The target is a nucleotidyltransferase from the Patescibacteria group.

Target sequence: MKRNPKLFIADIFESIELIEKHINGLTYNEFLKDITAQDAVIRRFEIIGEATKNVPDYIKQEHMQIPWKQMAGMRDMLTHEYFGIVTKRIWDTIKKDLPKLKKQIEKILEEFKIS

Starting nanobody (both chains are numbered sequentially, not by an antibody scheme): QVQLVESGGGLVQAGDSLRLSCAASGRTSSTFYMGWFRQALGKEREFVAVIDWSDGTTYYTDSVKGRFTISRDNAKNTVYLQMNSLKPEDTAVYYCARLEPEDESGWALGPLKTYWGQGTQVTVSS

A model of the two together, with the target as the first chain:
Amino acid sequence: MKRNPKLFIADIFESIELIEKHINGLTYNEFLKDITAQDAVIRRFEIIGEATKNVPDYIKQEHMQIPWKQMAGMRDMLTHEYFGIVTKRIWDTIKKDLPKLKKQIEKILEEFKIS
Amino acid sequence: QVQLVESGGGLVQAGDSLRLSCAASGRTSSTFYMGWFRQALGKEREFVAVIDWSDGTTYYTDSVKGRFTISRDNAKNTVYLQMNSLKPEDTAVYYCARLEPEDESGWALGPLKTYWGQGTQVTVSS
Repeated sequence: MKRNPKLFIADIFESIELIEKHINGLTYNEFLKDITAQDAVIRRFEIIGEATKNVPDYIKQEHMQIPWKQMAGMRDMLTHEYFGIVTKRIWDTIKKDLPKLKKQIEKILEEFKIS
Repeated sequence: QVQLVESGGGLVQAGDSLRLSCAASGRTSSTFYMGWFRQALGKEREFVAVIDWSDGTTYYTDSVKGRFTISRDNAKNTVYLQMNSLKPEDTAVYYCARLEPEDESGWALGPLKTYWGQGTQVTVSS
């Protein structure tokens, strides 16, 4: 287990911000044709997955509404899926799931600042 | 229990058209995607076309774009695959598939459970 869990939470937050930057101004059809943006986003989801594996259980238990298990599994999912449906699922995660997750992760980071 | 019943396969000549149908039993409110995969002899099963069940958006593998059209009839819980300009390389067993989330999180990249039909043979002779 890593000694400072704040670093893993910060990695998750930073990766969400970079995903938002990589897709800024794109429609889904533009994203589908932009291999560079797709690769950059996939890399950030892999980082989120790895960081999530290192988040201590006590933090996950305090924030059980966050889909920690699904986040931790993203690297395996992305490594084995290169069909067109995977690109749609990536886009849906960015548009549907990440805005709420970002707020939840930011709240965890603020808890570290207060304590 | 989910059941998927395919129909419409057969033997046709290159350049012909076929329309596949797949009727799903039960409610489809938890379905993420429905569509078609195919498996040619000696090959792995491959993606052909799906519909996002929430908004009706369609997705195709590159080799069928412009030739195949997937559509649905929500009232009948049925998905169709219109296959035009068929080629010998389209010869395969076509499987209807229903993809649902494996857990209750709703996370779009979460694991999916796939329900398969029994398959219908499409053979395209030259």

Every structure and binding outcome here is a computed prediction, with no measurement behind it.

## Step 1: L109A

The starting design is the first reference. L109A shortens a CDR3 leucine that packs against the target's F45, M74, R89, I90 and T93, with a backbone hydrogen bond to T93. The variant is predicted to bind about as well as the reference, and the change is not kept.

Alanine retains M74, T93 and the backbone bond, and adds another to R89, while the binder's W116 picks up the target's F83. These gains may offset the lost packing.

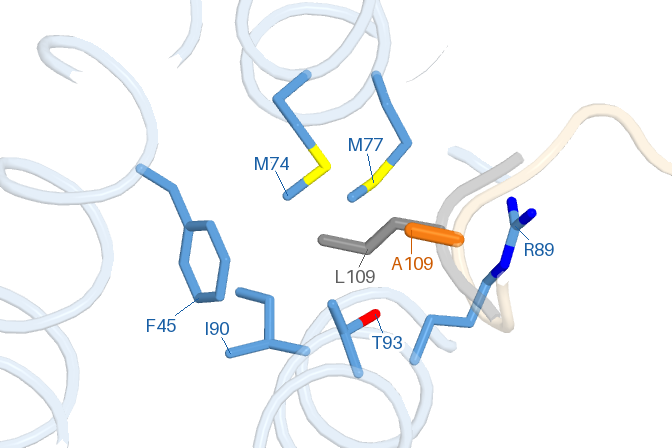
L109A beside target F45, M74, R89, I90 and T93, with the old side chain gray, the new one orange and target residues blue. Each close-up shows one of several predicted models, with close polar atoms joined by dashes; a bond that most other predictions lack is treated as absent in the text.

## Step 2: D55R+L112V

D55R+L112V replaces a CDR2 aspartate salt-bridged to the target's K88 and a CDR3 leucine resting on its R89. The predicted outcome is a decline in binding, so the reference stands.

The variant cannot be placed reliably on the target. An arginine facing K88 would turn attraction into repulsion, but the shorter side chain at 112 could also be responsible.

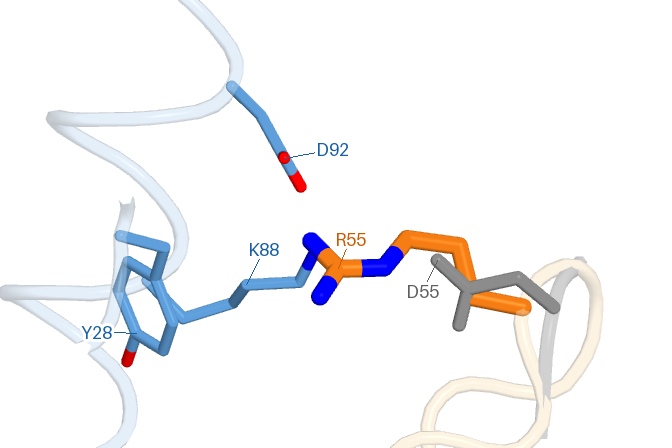
D55R near target Y28, K88 and D92, with the variant laid onto the earlier design's pose.

## Step 3: L109V

L109V returns to the leucine lying among the target's F45, M74, R89, I90 and T93. Following this change, the complex shows impaired binding in the prediction, and leucine stays.

No dependable pose emerges. Lost bulk is an unlikely explanation, since the smaller alanine is tolerated. Valine branches right next to the backbone, which may disturb a stretch of loop that hydrogen-bonds to the target through its main chain.

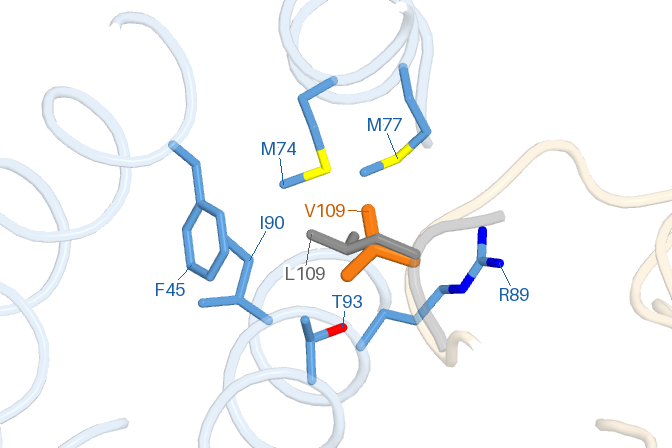
L109V with target F45, M74, M77, R89, I90 and T93.

## Step 4: Y59R+L112G

Y59R+L112G alters a CDR2 tyrosine that lies against the target's Y28 and K88, along with the CDR3 leucine on its R89. Predicted affinity falls, and the pair is dropped.

The binding geometry becomes uncertain. Arginine would bring positive charge toward K88, while glycine removes the side chain covering R89 and loosens the loop. Either could do harm.

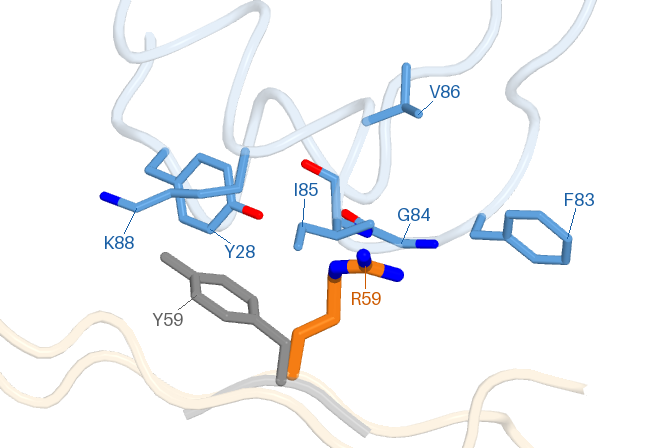
Y59R near target Y28, F83, I85 and K88, with the variant laid onto the earlier design's pose.

## Step 5: G110I+L112I

G110I+L112I changes two CDR3 residues that meet the target's R89, the glycine through a backbone hydrogen bond and the leucine through packing. Carrying them, the binder is predicted to be impaired relative to the reference, which is retained.

There is no trustworthy model of this complex. Glycine can adopt backbone angles that isoleucine resists, and the bond to R89 may rely on them, although the reshaped side chain at 112 cannot be ruled out.

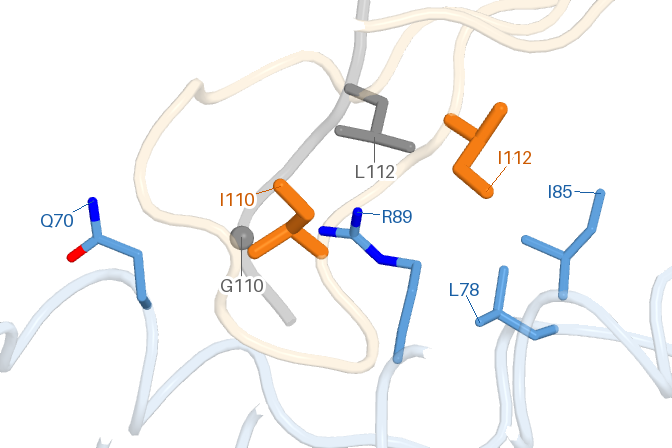
G110I+L112I with target Q70, L78, I85 and R89.

## Step 6: G110K+P111A

G110K+P111A replaces the same glycine, bonded to the target's R89, and the neighboring proline, which only grazes its Q70. Swap these in and the binder ends up weaker in the prediction, so neither is kept.

Again the pose is unresolved. A flexible glycine followed by a rigid proline may set the turn of CDR3, and this variant loses both while putting a positive charge near R89.

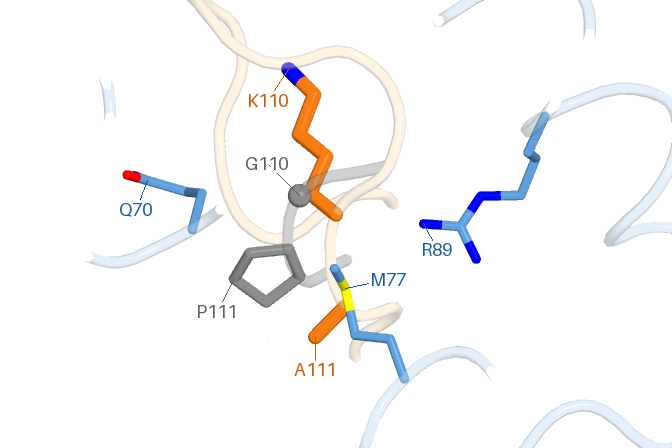
G110K+P111A with target Q70, M77 and R89.

## Step 7: D52Q

D52Q neutralizes a CDR2 aspartate that forms a salt bridge with the target's K88 but also sits near its negatively charged D92. The variant is essentially no different from the reference in predicted binding and is not adopted.

Glutamine only brushes the target's K88, D92 and K96, and the binder's D55 loses its bridge to K88 as well. Relief from repulsion by D92 may balance the lost attraction.

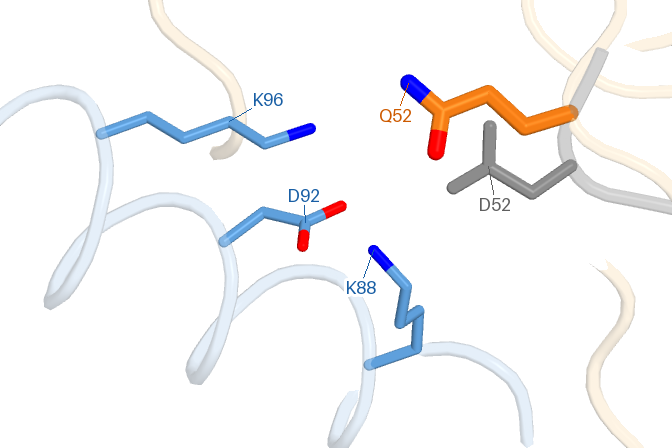
D52Q with target K88, D92 and K96.

## Step 8: T57W

T57W puts a large aromatic side chain at a CDR2 position where threonine makes no lasting contact with the target. The predicted outcome is an improvement, and this design becomes the reference.

Tryptophan packs against the target's Y28, I85 and K88. Its broad ring suits a surface formed by an aromatic residue, an aliphatic residue and the hydrocarbon stem of a lysine. That new coverage apparently outweighs the contacts lost between binder Y59 and target K88, and between binder L109 and target M74.

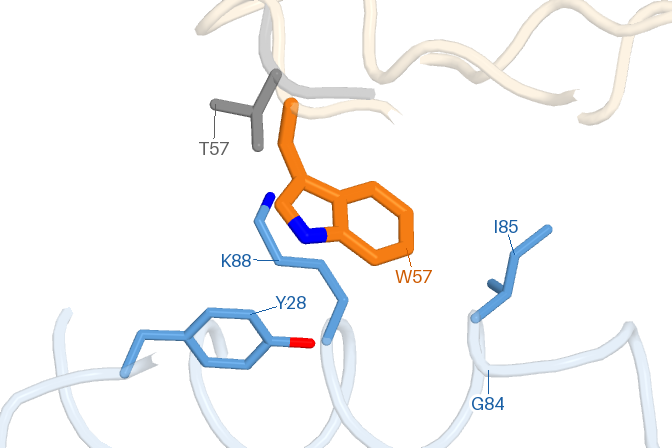
T57W with target Y28, G84, I85 and K88.

## Step 9: W57F+G106L

W57F+G106L shrinks the ring lying on the target's Y28, I85 and K88, and enlarges a CDR3 glycine that skims its D97. Following these changes, modelled binding is impaired, and the T57W design remains the reference.

Phenylalanine keeps Y28 and K88 but no longer reaches I85. L106 finds the target's P67 and L109 regains M74, yet the binder's D103 and S105 come away from target Q70, breaking the hydrogen bond from D103. The cost could lie in either loop.

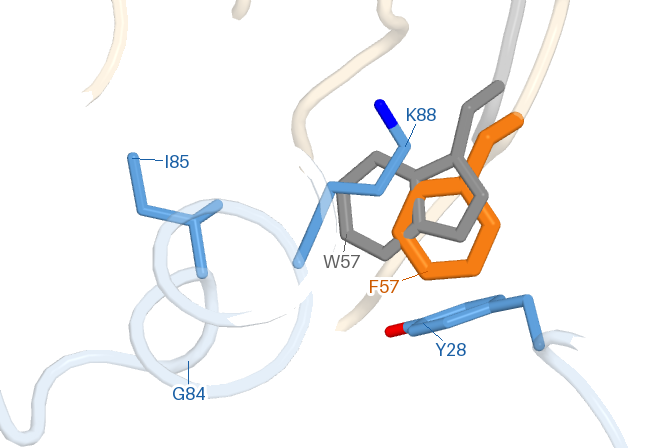
W57F with target Y28, G84, I85 and K88.

## Step 10: D55H

D55H acts alone on the CDR2 aspartate that pairs with the target's K88 and lies close to its D92. Predicted affinity falls sharply, so aspartate stays.

No convincing pose is found. With arginine also faring poorly in step 2, a small acidic residue seems suited to this spot beside a lysine. The K88 bridge is probably not the whole reason, because step 7 loses it at no evident cost. Aspartate may also help shape the CDR2 turn.

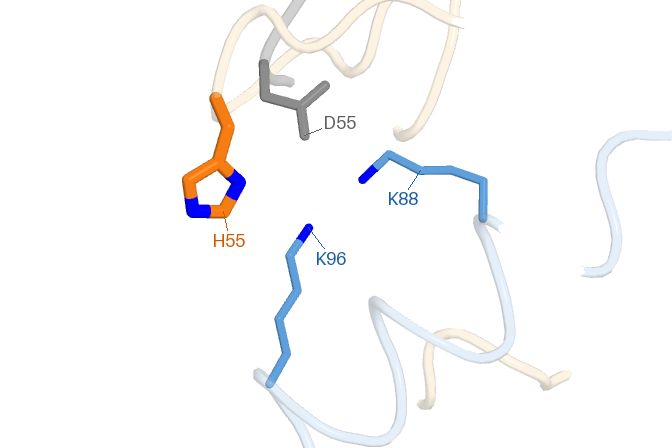
D55H with target K88 and K96.

## Step 11: W57D+L112Q

W57D+L112Q makes two hydrophobic residues polar: the tryptophan on the target's Y28, I85 and K88, and the leucine on its R89. Carrying both, the binder is severely impaired in predicted binding, and the reference is unchanged.

The complex cannot be modelled with confidence. Although aspartate and glutamine might seem good partners for lysine and arginine, the original residues work by packing. Losing that nonpolar cover is the likely problem, though the share of each change is unknown.

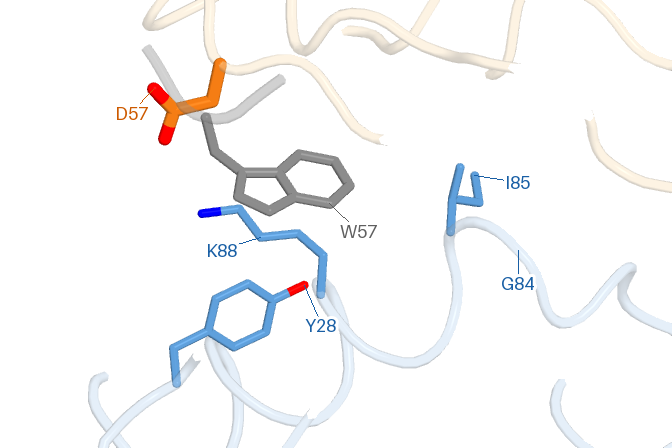
W57D with target Y28, G84, I85 and K88.

## Step 12: A108H+L109F

A108H+L109F enlarges adjacent CDR3 residues. The alanine touches the target's D92 and T93 and makes backbone hydrogen bonds to R89 and D97, while the leucine now contacts target F45, L78, R89, I90 and T93. Swap in the pair and the binder ends up stronger in the prediction, making it the new reference.

H108 preserves the backbone bonds, packs against the target's D92, K96 and D97, and adds a hydrogen bond to D97. F109 settles against target P67, Q70, M71, M74, L78, T93 and D97, much of the patch that the binder's W107 covers in the starting design. W107 gains target K100 and L99 gains F83, while some packing on Q70 and R89 is lost elsewhere.

A polar ring suits the charged residues, and a nonpolar ring suits the methionine-rich patch. Both are plausible contributors, but neither change is tested alone.

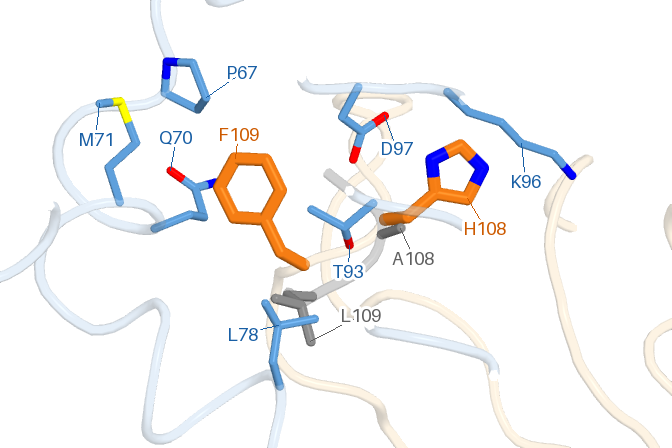
A108H+L109F with target P67, Q70, M71, L78, T93, K96 and D97.

## Step 13: D52I+Y59W

D52I+Y59W replaces the CDR2 aspartate between the target's K88 and D92, and a tyrosine that by now only lightly touches its F83 and G84. The variant is a weaker predicted binder than the reference and is set aside.

I52 packs on K88 without a salt bridge, and W59 reaches the target's L32, F83 and G84. Despite small gains elsewhere, the binder's F37 and L99 both lose F83. Since removing the charge at 52 is tolerated in step 7, the trouble may be isoleucine's shape or the rearrangement around F83.

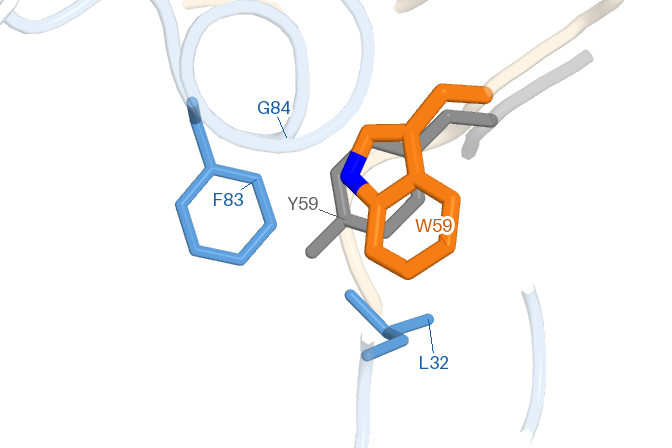
Y59W with target L32, F83 and G84.

## Step 14: W57T

W57T restores the original threonine in place of the tryptophan covering the target's Y28, I85 and K88. The computed outcome is a decline, so tryptophan is retained.

Threonine again makes no stable contact. The binder's Y59 returns to target K88, but its L99 loses F83. This single reversal indicates that tryptophan still contributes after the changes to CDR3.

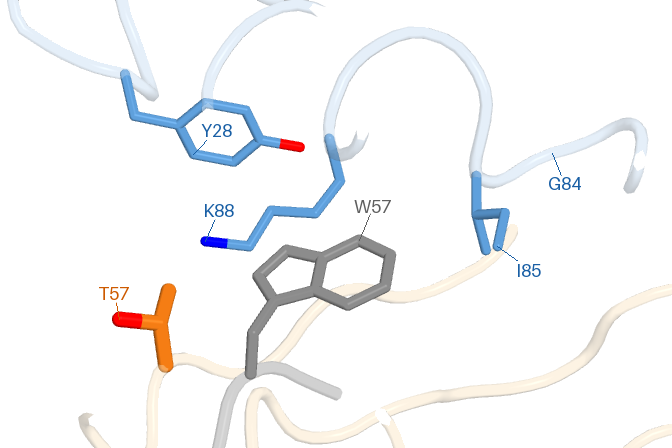
W57T with target Y28, G84, I85 and K88.

## Step 15: S54D

S54D adds a negative charge to CDR2, where serine sits at the edge of the target's K96. Following this change, the complex shows weaker predicted binding, and serine stays.

Aspartate makes the same glancing contact and forms no salt bridge, so the contacts do not explain the decline. Crowding another acid between the binder's D52 and D55 is one possibility.

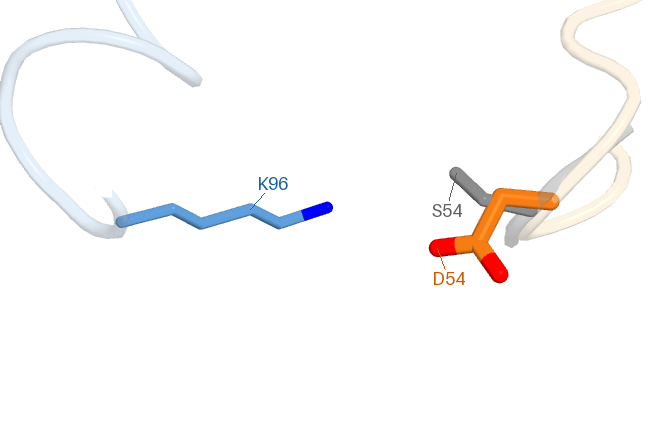
S54D with target K96.

## Step 16: W57Y+D103H

W57Y+D103H changes the tryptophan on the target's Y28, I85 and K88, and the CDR3 aspartate hydrogen-bonded to its Q70. Predicted affinity falls, and the reference holds.

Like phenylalanine, tyrosine keeps Y28 and K88 but misses I85, and H103 has no consistent partner. The binder's D52 and D55 now bridge to target K96, with D55 leaving K88. Binder Y33 bonds to target D92, while L99 loses F83. The new polar contacts apparently fail to compensate. As in step 9, the I85 contact and the Q70 bond vanish together, so their effects cannot be separated.

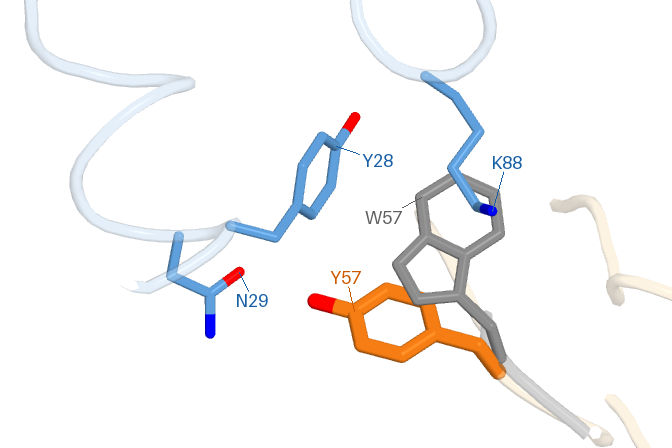
W57Y with target Y28, N29 and K88, with the old binder laid onto the new pose.

## Step 17: M34V

M34V alters a CDR1 methionine that has no persistent contact with the target. Carrying it, the binder is improved in predicted binding and becomes the reference.

Valine makes no such contact either, but the interface shifts. The binder's Y33 regains target R89, F37 meets Y82 in place of binder L99, and F109 trades target L78 for M77, which binder P111 releases. This position usually faces the nanobody core, so valine may act by adjusting how the loops sit. The contacts alone do not establish why that helps.

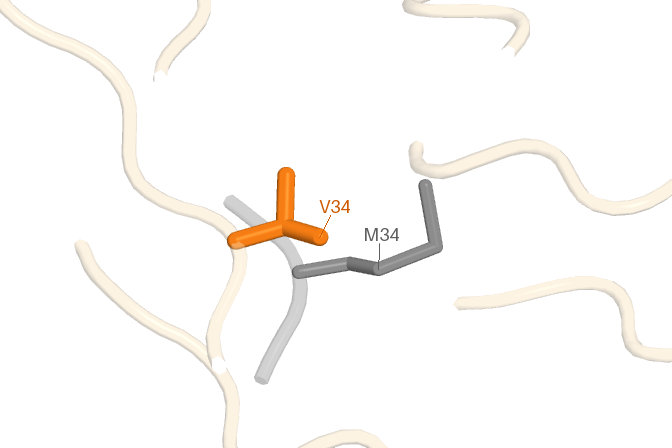
M34V, with no target residue close enough to be drawn.

## Step 18: H108D

H108D replaces the CDR3 histidine that packs against the target's D92, K96 and D97, hydrogen-bonds to D97, and makes backbone bonds to R89 and D97. Swap in aspartate and the binder ends up far weaker in the prediction, so histidine is kept.

Of these interactions only the backbone bond to R89 survives, and the binder's A97 and L99 also lose target F83. Alanine and histidine both sit here with their backbone bonds intact, which points to repulsion from the target's D92 and D97 as the likely cause.

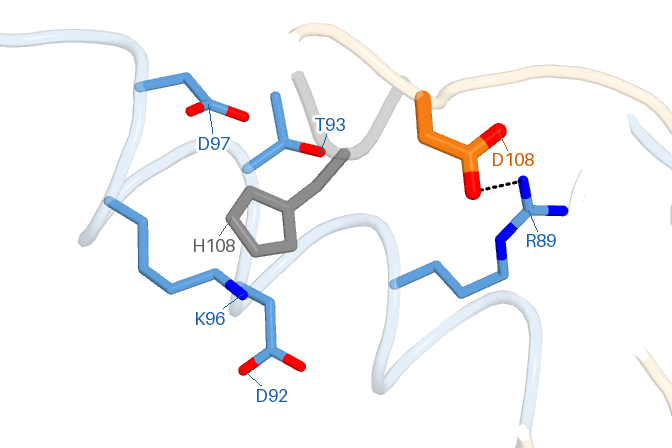
H108D with target R89, D92, T93, K96 and D97.

## The resulting design

The best design carries M34V+T57W+A108H+L109F. It is predicted to bind far better than the starting nanobody, and its interface is modelled with confidence.

Final sequence: QVQLVESGGGLVQAGDSLRLSCAASGRTSSTFYVGWFRQALGKEREFVAVIDWSDGWTYYTDSVKGRFTISRDNAKNTVYLQMNSLKPEDTAVYYCARLEPEDESGWHFGPLKTYWGQGTQVTVSS

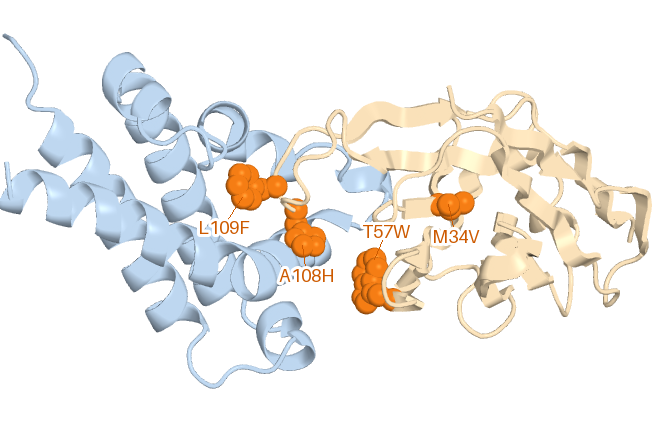
The final complex, with the target pale blue, the binder pale orange and the side chains that differ from the start shown as orange spheres.

## What this target wants

The predictions favor large rings on two patches of the target. Tryptophan at binder position 57 covers Y28, I85 and K88, and every variant replacing it fares worse. Phenylalanine at 109 fills the patch around P67, M71, M74 and M77, and is favored together with histidine at 108, which hydrogen-bonds to the target's D97.

Around these, the models favor keeping the binder's D55 beside target K88 and K96, D103 bonded to Q70, and G110 and L112 against R89, although the last three are only ever changed in pairs. The charge at binder position 52 appears negotiable. The binder's F37, F47, A97 and L99 gather around the target's F83, a grip that loosens in several weaker variants. Away from the interface, valine is preferred to methionine at binder position 34.

The predictions argue against acids at binder positions 54 and 108, histidine at 55 and valine at 109, and less directly against positive charges facing the target's K88 or R89. They favor covering those basic side chains with nonpolar packing while preserving the backbone hydrogen bonds of CDR3.